Scientist: The target is very short patch repair endonuclease from Pseudomonadota: MMDNLTSEQRSLNMSRIRGRDTKPELQLRKGLHALGYRFRLHVHNLPGRPDLVFPRYSAVIQVNGCFWHGHDCHLFKMPTSRHEFWAAKIAANKERDKRTNLALSNEGWRVLTVWECSLKGVKRQPLSEVLDCCGRFLRDDAVDAAVISSL

The starting nanobody, numbered sequentially along its chain, is: QVQLQESGGGLVQAGGSLRLSCAASGTIRIIRRAGWYRQAPGKERELVASINIIGYTNYADSVKGRFTISRDNAKNTVYLQMNSLKPEDTAVYYCAVRALLSTSGGVTKLYWGQGTQVTVSS

Co-folded model of the target and the binder:
């Protein structure tokens, strides 16, 4: 069947065709747009300036790098060079993340965190599954916060 | 705890207008989403209108162009302006809010009012 690709399969194929943009945020942004979700990239005065803002759903999606934010996963290794510097830097980033997420919640935003490890590396999820999880979060107004990570 | 007090219901002739108010009291940090639902005798409760934190609205097809939902965040109050009322708008109208309490640490809950009767006579 020449025209039997699902919307999700078509979105995945478009991502592979482009090949040059490997940033997890770009993959997620294009996939969600292809599925019919609309979002803003420039929403002034939101805490932490979230990566994707979905006003219709009162929701934001943040795409976090596992190293920079110190995620407990297979992509994170504490550097041996300048260990104390990086440990302090990552600890400070984690504290900022907590304050940002609380501030977003206190302004009435639902917060989905998508970890880099869900989208790249040996334990990544299929992109279609990550996109489906994002869609379910957006549509379920009762869920205040959620996390997507590697397998 | 949150309590919702609806007001503004009553009897009105067809073509008339009513304005419903829903005042939320309690230790509310923010109302994330608010809405008005209605239930006529023998029918299931249906969404009439909803409004989210930034003002996005949804309306039932049967009320589009006649009803307007709005909110006043400073007063924690939600309004439904009902114009060009028809006998089929007769129902008990319920306010519902999903709200974050000042003490809840980011967890919202859904609260319902007790309802106010709207009766539209021909």
């Amino acid at each position: 069947m020449m025209d039997n690709l699902t919307s999700e399969q078509r979105s995945l194929n478009m991502s592979r065709i482009r090949g040059r943009d490997t940033k997890p945020e770009l993959q997620l942004r294009k996939g969600l747009h292809a599925l019919g979700y609309r979002f803003r990239l420039h929403v002034h005065n939101l805490p932490g300036r979230p990566d994707l803002v979905f006003p219709r759903y009162s929701a934001v999606i943040q795409v976090n790098g596992c190293f920079w934010h110190g995620h407990d996963c297979h992509l994170f290794k504490m550097p041996t060079s300048r260990h104390e510097f990086w440990a302090a830097k990552i600890a400070a980033n984690k504290e900022r993340d907590k304050r940002t997420n609380l501030a977003l919640s206190n302004e009435g935003w639902r917060v989905l965190t998508v970890w880099e490890c869900s989208l790249k590396g040996v334990k990544r999820q299929p992109l279609s599954e990550v996109l489906d999880c994002c869609g379910r979060f957006l549509r379920d107004d009762a869920v205040d916060a959620a996390v997507i990570s590697s397998l | 705890q949150v309590q919702l007090q609806e007001s503004g219901g009553g009897l009105v002739q067809a073509g008339g207008s009513l304005r419903l108010s829903c005042a939320a009291s309690g230790t509310i940090r923010i109302i994330r989403r608010a809405g008005w639902y209605r239930q006529a005798p023998g029918k299931e409760r249906e969404l009439v209108a909803s409004i989210n934190i930034i003002g996005y609205t949804n309306y039932a097809d049967s009320v589009k162009g006649r009803f307007t939902i709005s909110r006043d965040n400073a007063k924690n109050t939600v309004y439904l302006q009902m114009n060009s009322l028809k006998p089929e708008d007769t129902a008990v109208y319920y306010c519902a809010v999903r709200a974050l309490l000042s003490t809840s640490g980011g967890v919202t809950k859904l609260y319902w009012g007790q309802g106010t009767q709207v009766t539209v006579s021909s």

Colleague: All structures and binding outcomes here are computed predictions, not measurements.

Scientist: Binder Arg32 and Arg98 form salt bridges with target Asp144 and Asp141, respectively, while binder Tyr56 rests on target Pro55 and Arg56. Could mutating arginine 32 to tyrosine, tyrosine 56 to phenylalanine and arginine 98 to asparagine cost some grip?

Colleague: Yes, the predicted grip loosens sharply, leaving no reliable binding position. Removing two positive charges beside an acidic loop may be responsible. The start remains the working design.

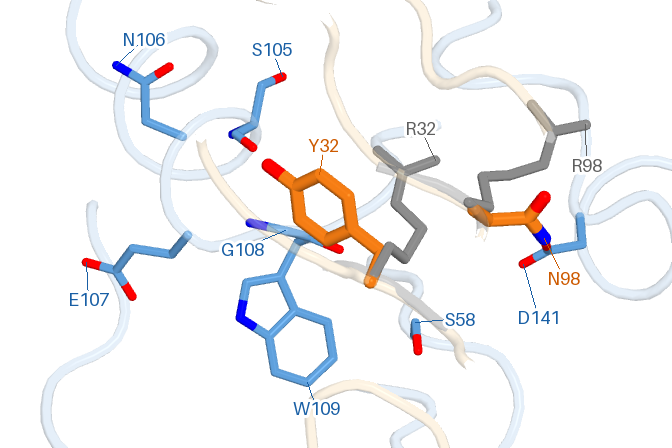
Arginine 32 to tyrosine and arginine 98 to asparagine, overlaid on the earlier pose, with old side chains gray, new ones orange and target residues, including Ser58 and Asp141, blue. Throughout, dashed lines are the polar contacts of just the one model drawn; the discussion ignores those that don't recur across predictions.

Scientist: Take arginine 32 to glutamine with asparagine 52 to tyrosine. Binder Asn52, in CDR2, hydrogen-bonds to target Ser58 and the backbone of Pro55 and Arg56. Gain, loss or neutral?

Colleague: A large predicted loss, with uncertain docking. Glutamine lacks the charge and tyrosine may crowd the backbone, but their effects can't be separated.

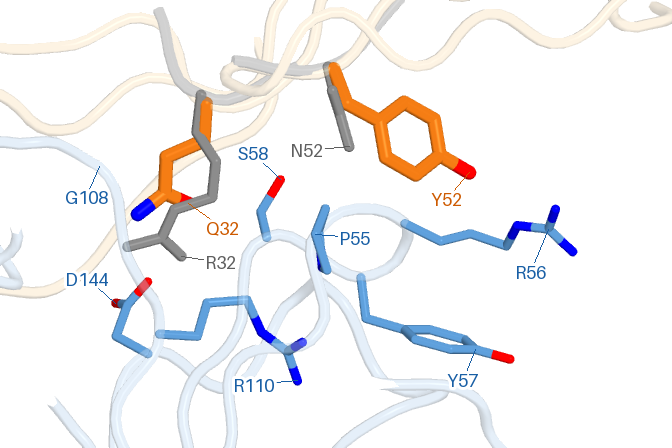
Arginine 32 to glutamine and asparagine 52 to tyrosine, overlaid on the earlier pose near target Pro55, Arg56 and Asp144.

Scientist: Binder Val107, in CDR3, only grazes target Asp144. How does valine 107 to leucine look?

Colleague: Unremarkable, with predicted binding about unchanged. Leucine leans on Asp144, while binder Ile54 loses contact with target Trp109, perhaps an even trade. Valine stays.

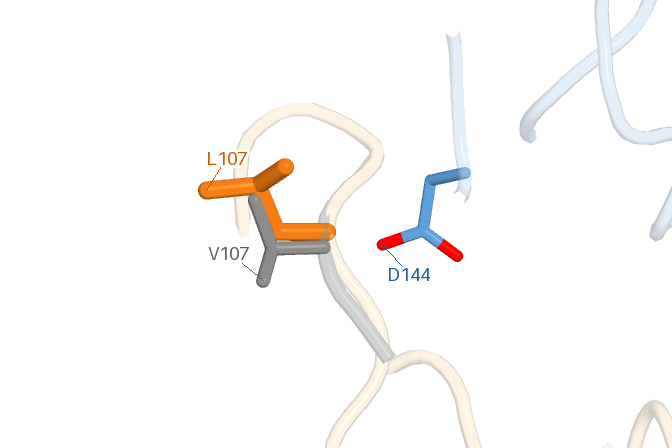
Valine 107 to leucine beside target Asp144.

Scientist: Binder Arg98, in CDR3, lies against target Asp141 and Ala142. Could arginine 98 to tryptophan alone weaken the hold?

Colleague: Yes, the modelled hold is far weaker, and no dependable complex emerges. A flexible, positive side chain probably suits this acidic loop better than a bulky ring.

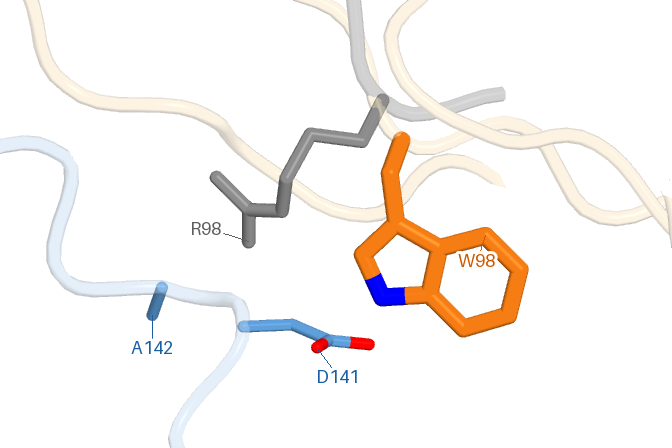
Arginine 98 to tryptophan near target Asp141 and Ala142.

Scientist: Binder Arg29, in CDR1, touches target Asn106. How would you label arginine 29 to lysine?

Colleague: Neutral in the prediction. Lysine keeps the contact and adds a hydrogen bond to Asn106, so either long, basic residue seems to serve. Arginine stays.

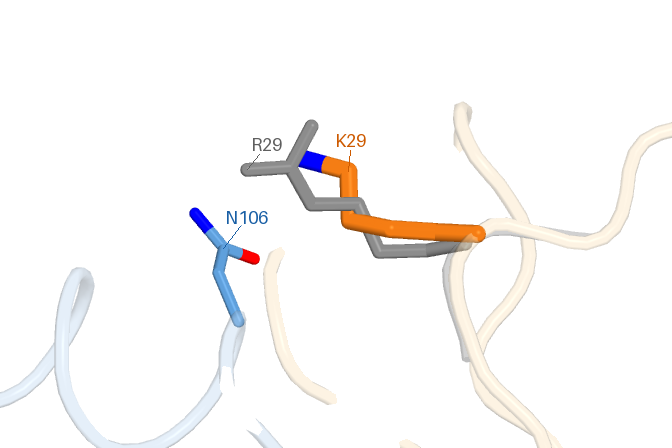
Arginine 29 to lysine beside target Asn106.

Scientist: Binder Thr108 hydrogen-bonds to target Asp144 through both backbone and side chain. How does threonine 108 to arginine look?

Colleague: Poor; predicted binding deteriorates badly, and the placement becomes unreliable. Despite its complementary charge, arginine probably can't replace a small hydroxyl group at close range.

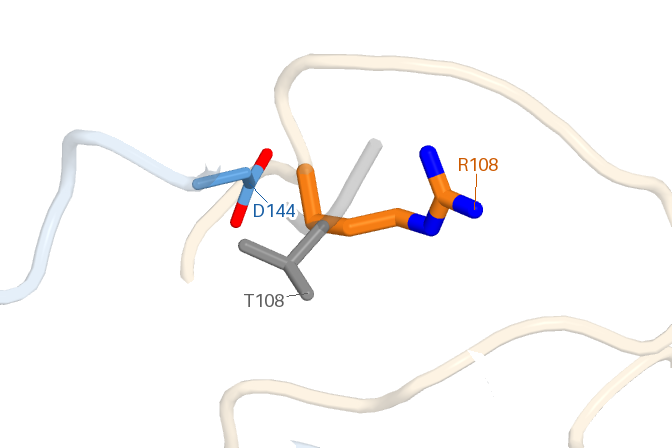
Threonine 108 to arginine, overlaid on the earlier pose beside target Asp144.

Scientist: Besides its salt bridge, binder Arg32 in CDR1 contacts target Ser58, Gly108 and the like-charged Arg110. Could arginine 32 to histidine cost grip?

Colleague: Yes, a great deal is predicted to go, with no trustworthy pose. Shorter, mostly neutral histidine presumably can't bridge to target Asp144, outweighing any relief from repulsion.

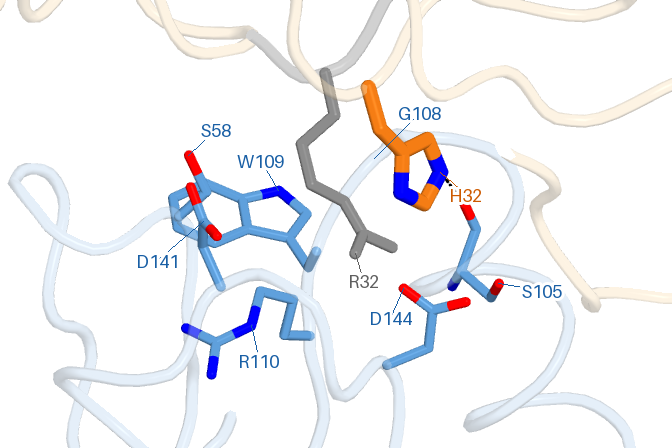
Arginine 32 to histidine among target Ser58, Gly108, Arg110 and Asp144.

Scientist: Now arginine 33 to phenylalanine, asparagine 52 to leucine and leucine 100 to valine. The original residues meet target Asp141, the Pro55 stretch and Asn106, respectively. Gain, loss or neutral?

Colleague: A large computed loss, without a convincing complex. Sacrificing both a salt bridge and asparagine's hydrogen bonds could explain it.

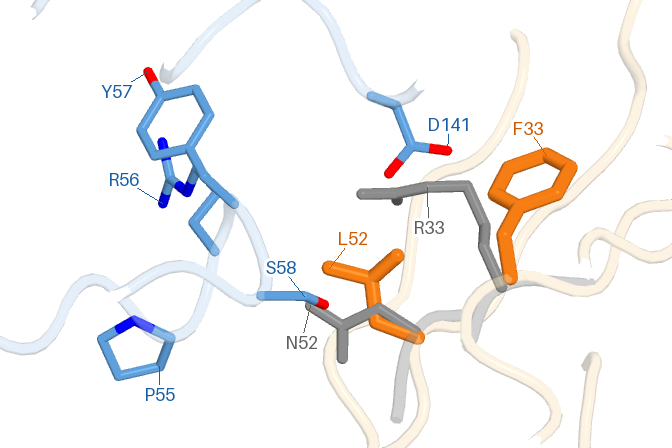
Asparagine 52 to leucine and arginine 33 to phenylalanine, overlaid on the earlier pose near target Pro55, Arg56 and Asp141.

Scientist: How does arginine 98 to leucine look with glycine 106 to phenylalanine? The arginine pairs with target Asp141, and the glycine skims target Ser105 and Asp144.

Colleague: Poor; expected binding falls steeply, and the docking is unresolved. This fits a preference for arginine at 98, though phenylalanine might also disturb CDR3.

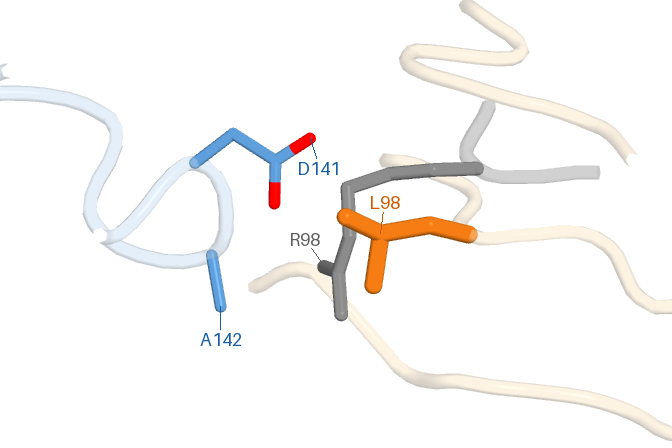
Arginine 98 to leucine near target Asp141 and Ala142.

Scientist: Arginine 33 to tyrosine, arginine 98 to aspartate and leucine 100 to arginine change both partners of target Asp141 and one of Asn106. Could the grip suffer?

Colleague: Yes, the predicted grip is much looser, with no credible placement. Binder Asp98 would plausibly repel target Asp141, although any of the three mutations may contribute.

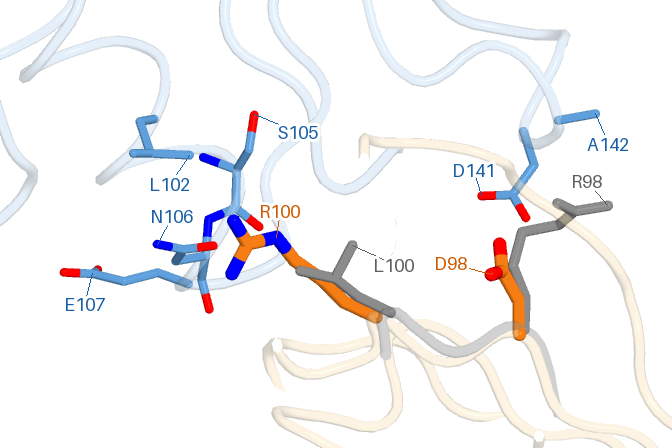
Leucine 100 to arginine and arginine 98 to aspartate, overlaid on the earlier pose near target Asn106 and Asp141.

Scientist: Binder Arg33 forms a salt bridge with target Asp141. What label does arginine 33 to lysine get?

Colleague: Neutral, as modelled. Lysine keeps that bridge, although binder Arg98 loses its own. One bridge to Asp141 may be enough. The working design is still the start.

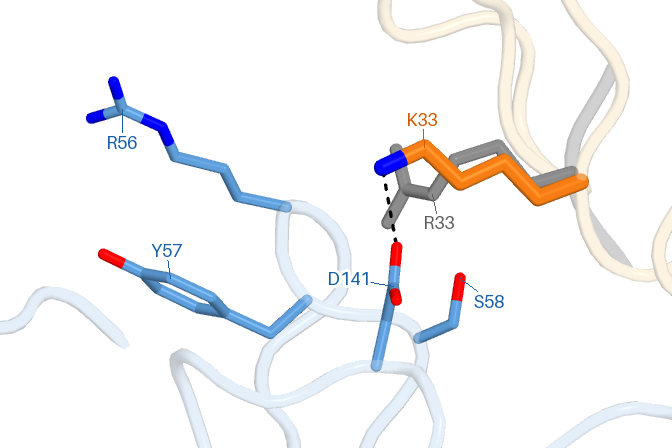
Arginine 33 to lysine near target Arg56, Ser58 and Asp141.

Scientist: How about leucine 100 to asparagine with glycine 106 to histidine? The leucine touches target Asn106, and the glycine brushes target Ser105.

Colleague: Poor; computed binding drops heavily, leaving no reliable contacts to inspect. CDR3 may need glycine's compactness or leucine's packing beside this helix.

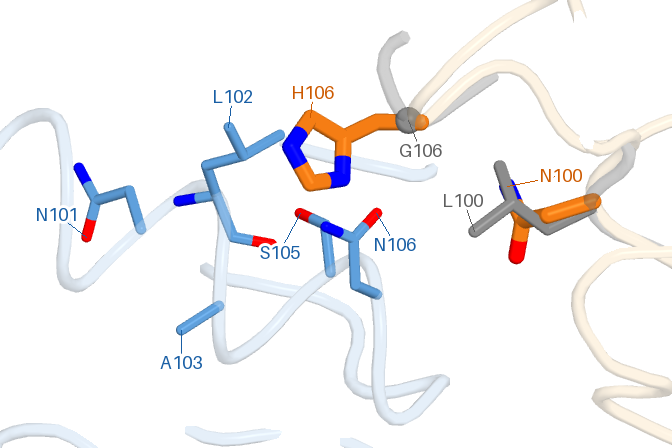
Glycine 106 to histidine and leucine 100 to asparagine, overlaid on the earlier pose near target Leu102, Ser105 and Asn106.

Scientist: Arginine 29 to leucine and leucine 100 to isoleucine replace two neighbours of target Asn106, while asparagine 52 to aspartate replaces a partner of the target backbone. Could they loosen the hold together?

Colleague: Yes, greatly in the prediction, and the pose is doubtful. I suspect aspartate, which can't donate hydrogen bonds to backbone carbonyls, but it isn't tested alone.

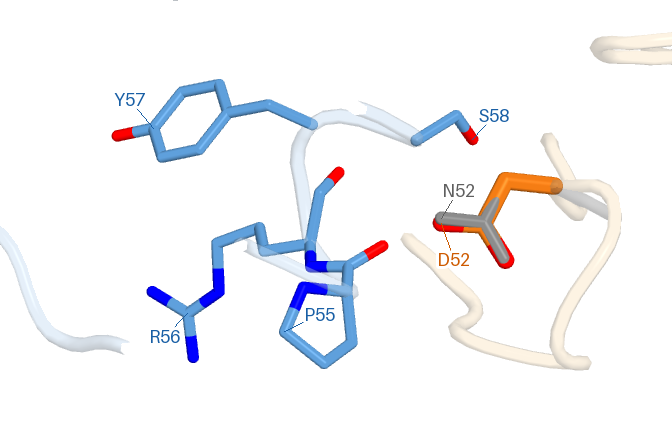
Asparagine 52 to aspartate, overlaid on the earlier pose near target Pro55, Arg56 and Ser58.

Scientist: Binder Ile54, in CDR2, sits against target Pro55 and Trp109. Is isoleucine 54 to alanine a gain, a loss or neutral?

Colleague: A predicted gain, and this becomes the working design. Alanine keeps only the Pro55 contact, so contacts don't explain the improvement. Perhaps isoleucine's branched shape fits awkwardly.

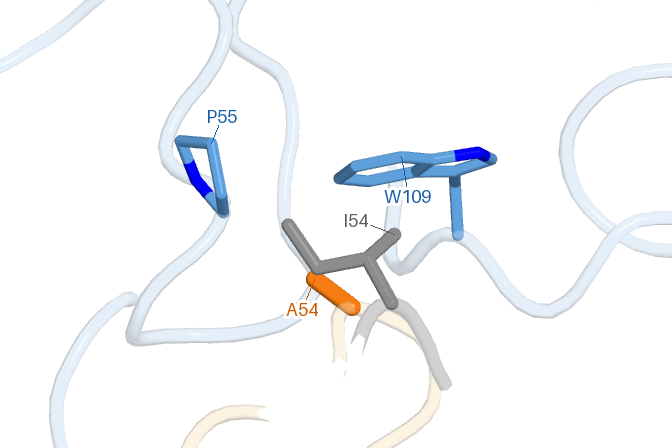
Isoleucine 54 to alanine beside target Pro55 and Trp109.

Scientist: Binder Ile53 now touches target Ser58, Gly108 and Trp109, while binder Asn58 has no consistent partner. How does isoleucine 53 to valine look with asparagine 58 to aspartate?

Colleague: Promising: modelled binding improves, and both carry forward. Valine touches only target Gly108, and the aspartate finds no steady partner. Binder Ala54 reaches target Trp109, while binder Asn52 and Tyr56 let go of target Ser58 and Pro55, respectively. CDR2 may settle more comfortably, through either mutation.

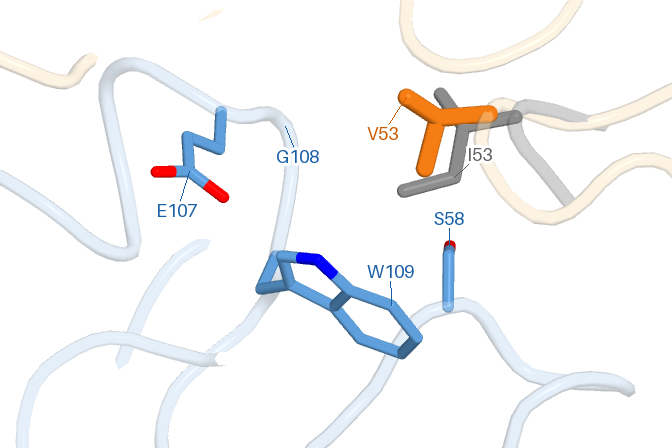
Isoleucine 53 to valine near target Ser58, Gly108 and Trp109.

Scientist: Binder Tyr56 still rests on target Arg56, and binder Gly106 hardly reaches target Ser105. Could tyrosine 56 to glutamine with glycine 106 to asparagine cost grip?

Colleague: Yes, the predicted grip loosens severely, so neither stays. Glutamine contacts target Pro55 and Arg56, and asparagine contacts target Ser105, which doesn't account for the drop. The aromatic ring or glycine's flexibility may matter.

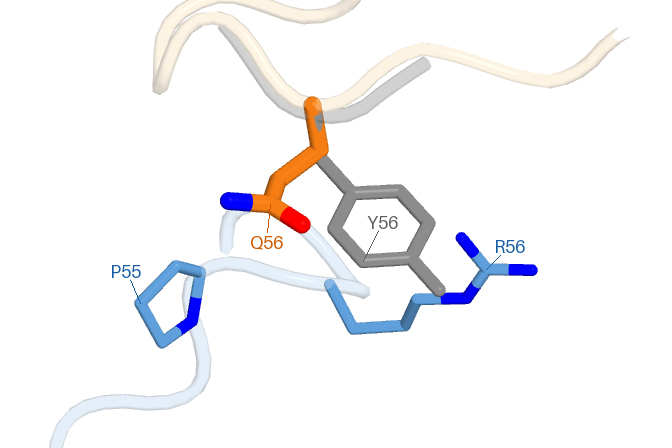
Tyrosine 56 to glutamine beside target Pro55 and Arg56.

Scientist: Label the variant combining isoleucine 30 to valine, alanine 54 to phenylalanine and glycine 55 to aspartate. The isoleucine contacts target Glu107 and Gly108, the alanine target Pro55 and Trp109, and the glycine nothing consistently.

Colleague: A predicted gain, making it the working design. Valine keeps only target Gly108, phenylalanine spans target Pro55, Ser58 and Trp109, and the new aspartate has no regular contact. Binder Arg32 and Asp58 gain salt bridges to target Asp141 and Arg56, respectively, and binder Tyr56 regains target Pro55. Ring packing and charge pairing may both help, but no mutation earns individual credit.

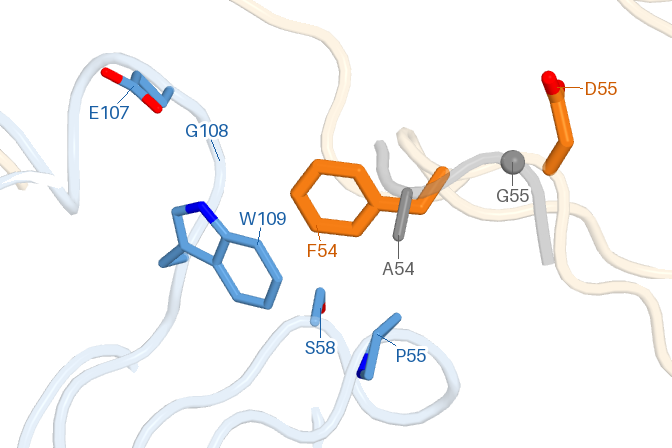
Alanine 54 to phenylalanine and glycine 55 to aspartate, with target Pro55, Ser58 and Trp109.

Scientist: Binder Val30 lies on target Gly108, and binder Leu100 now just grazes target Ser105 and Asn106. How does valine 30 to threonine look with leucine 100 to serine?

Colleague: Unremarkable, with expected binding much the same, so neither is kept. Threonine hydrogen-bonds to the backbone of target Asn106, and serine makes no lasting contact. The new bond may offset the lost packing.

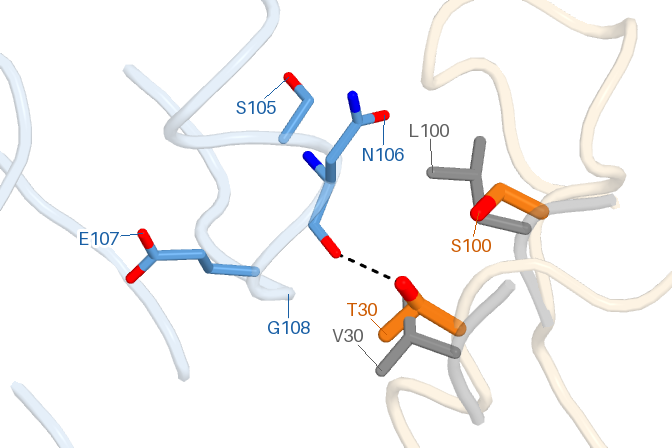
Valine 30 to threonine and leucine 100 to serine, with target Ser105, Asn106 and Gly108.

Scientist: Which design is best overall?

Colleague: The working design with Val30, Val53, Phe54, Asp55 and Asp58. It has a confidently modelled interface and far better predicted binding than the start: QVQLQESGGGLVQAGGSLRLSCAASGTIRVIRRAGWYRQAPGKERELVASINVFDYTDYADSVKGRFTISRDNAKNTVYLQMNSLKPEDTAVYYCAVRALLSTSGGVTKLYWGQGTQVTVSS

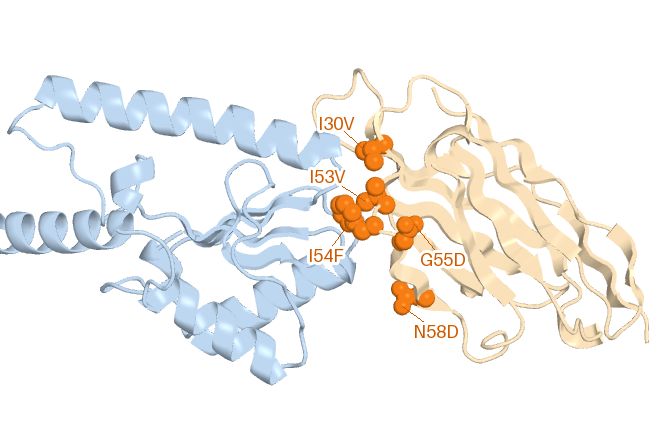
The final complex, with the target pale blue, the binder pale orange and side chains that differ from the start as orange spheres.

Scientist: What does this target want from a binder?

Colleague: At the target's acidic Asp141 to Asp144 loop, the predictions favor binder Arg32, Arg98 and Thr108, each costly to replace alone, plus arginine or lysine at 33. Around target Pro55, Arg56 and Trp109, they favor a hydrogen-bonding asparagine at binder position 52, an aromatic ring at 56 and aspartate at 58, though that evidence comes from combined mutations. At 54, alanine beats isoleucine, and phenylalanine features in the best combination.

Binder positions 29, 30 and 107 tolerate similar-sized substitutes. The predictions argue against removing positive charge opposite the acidic loop or putting arginine at 108. They also suggest caution with binder Asn52 and Gly106, since every variant changing either, always alongside other mutations, fares far worse.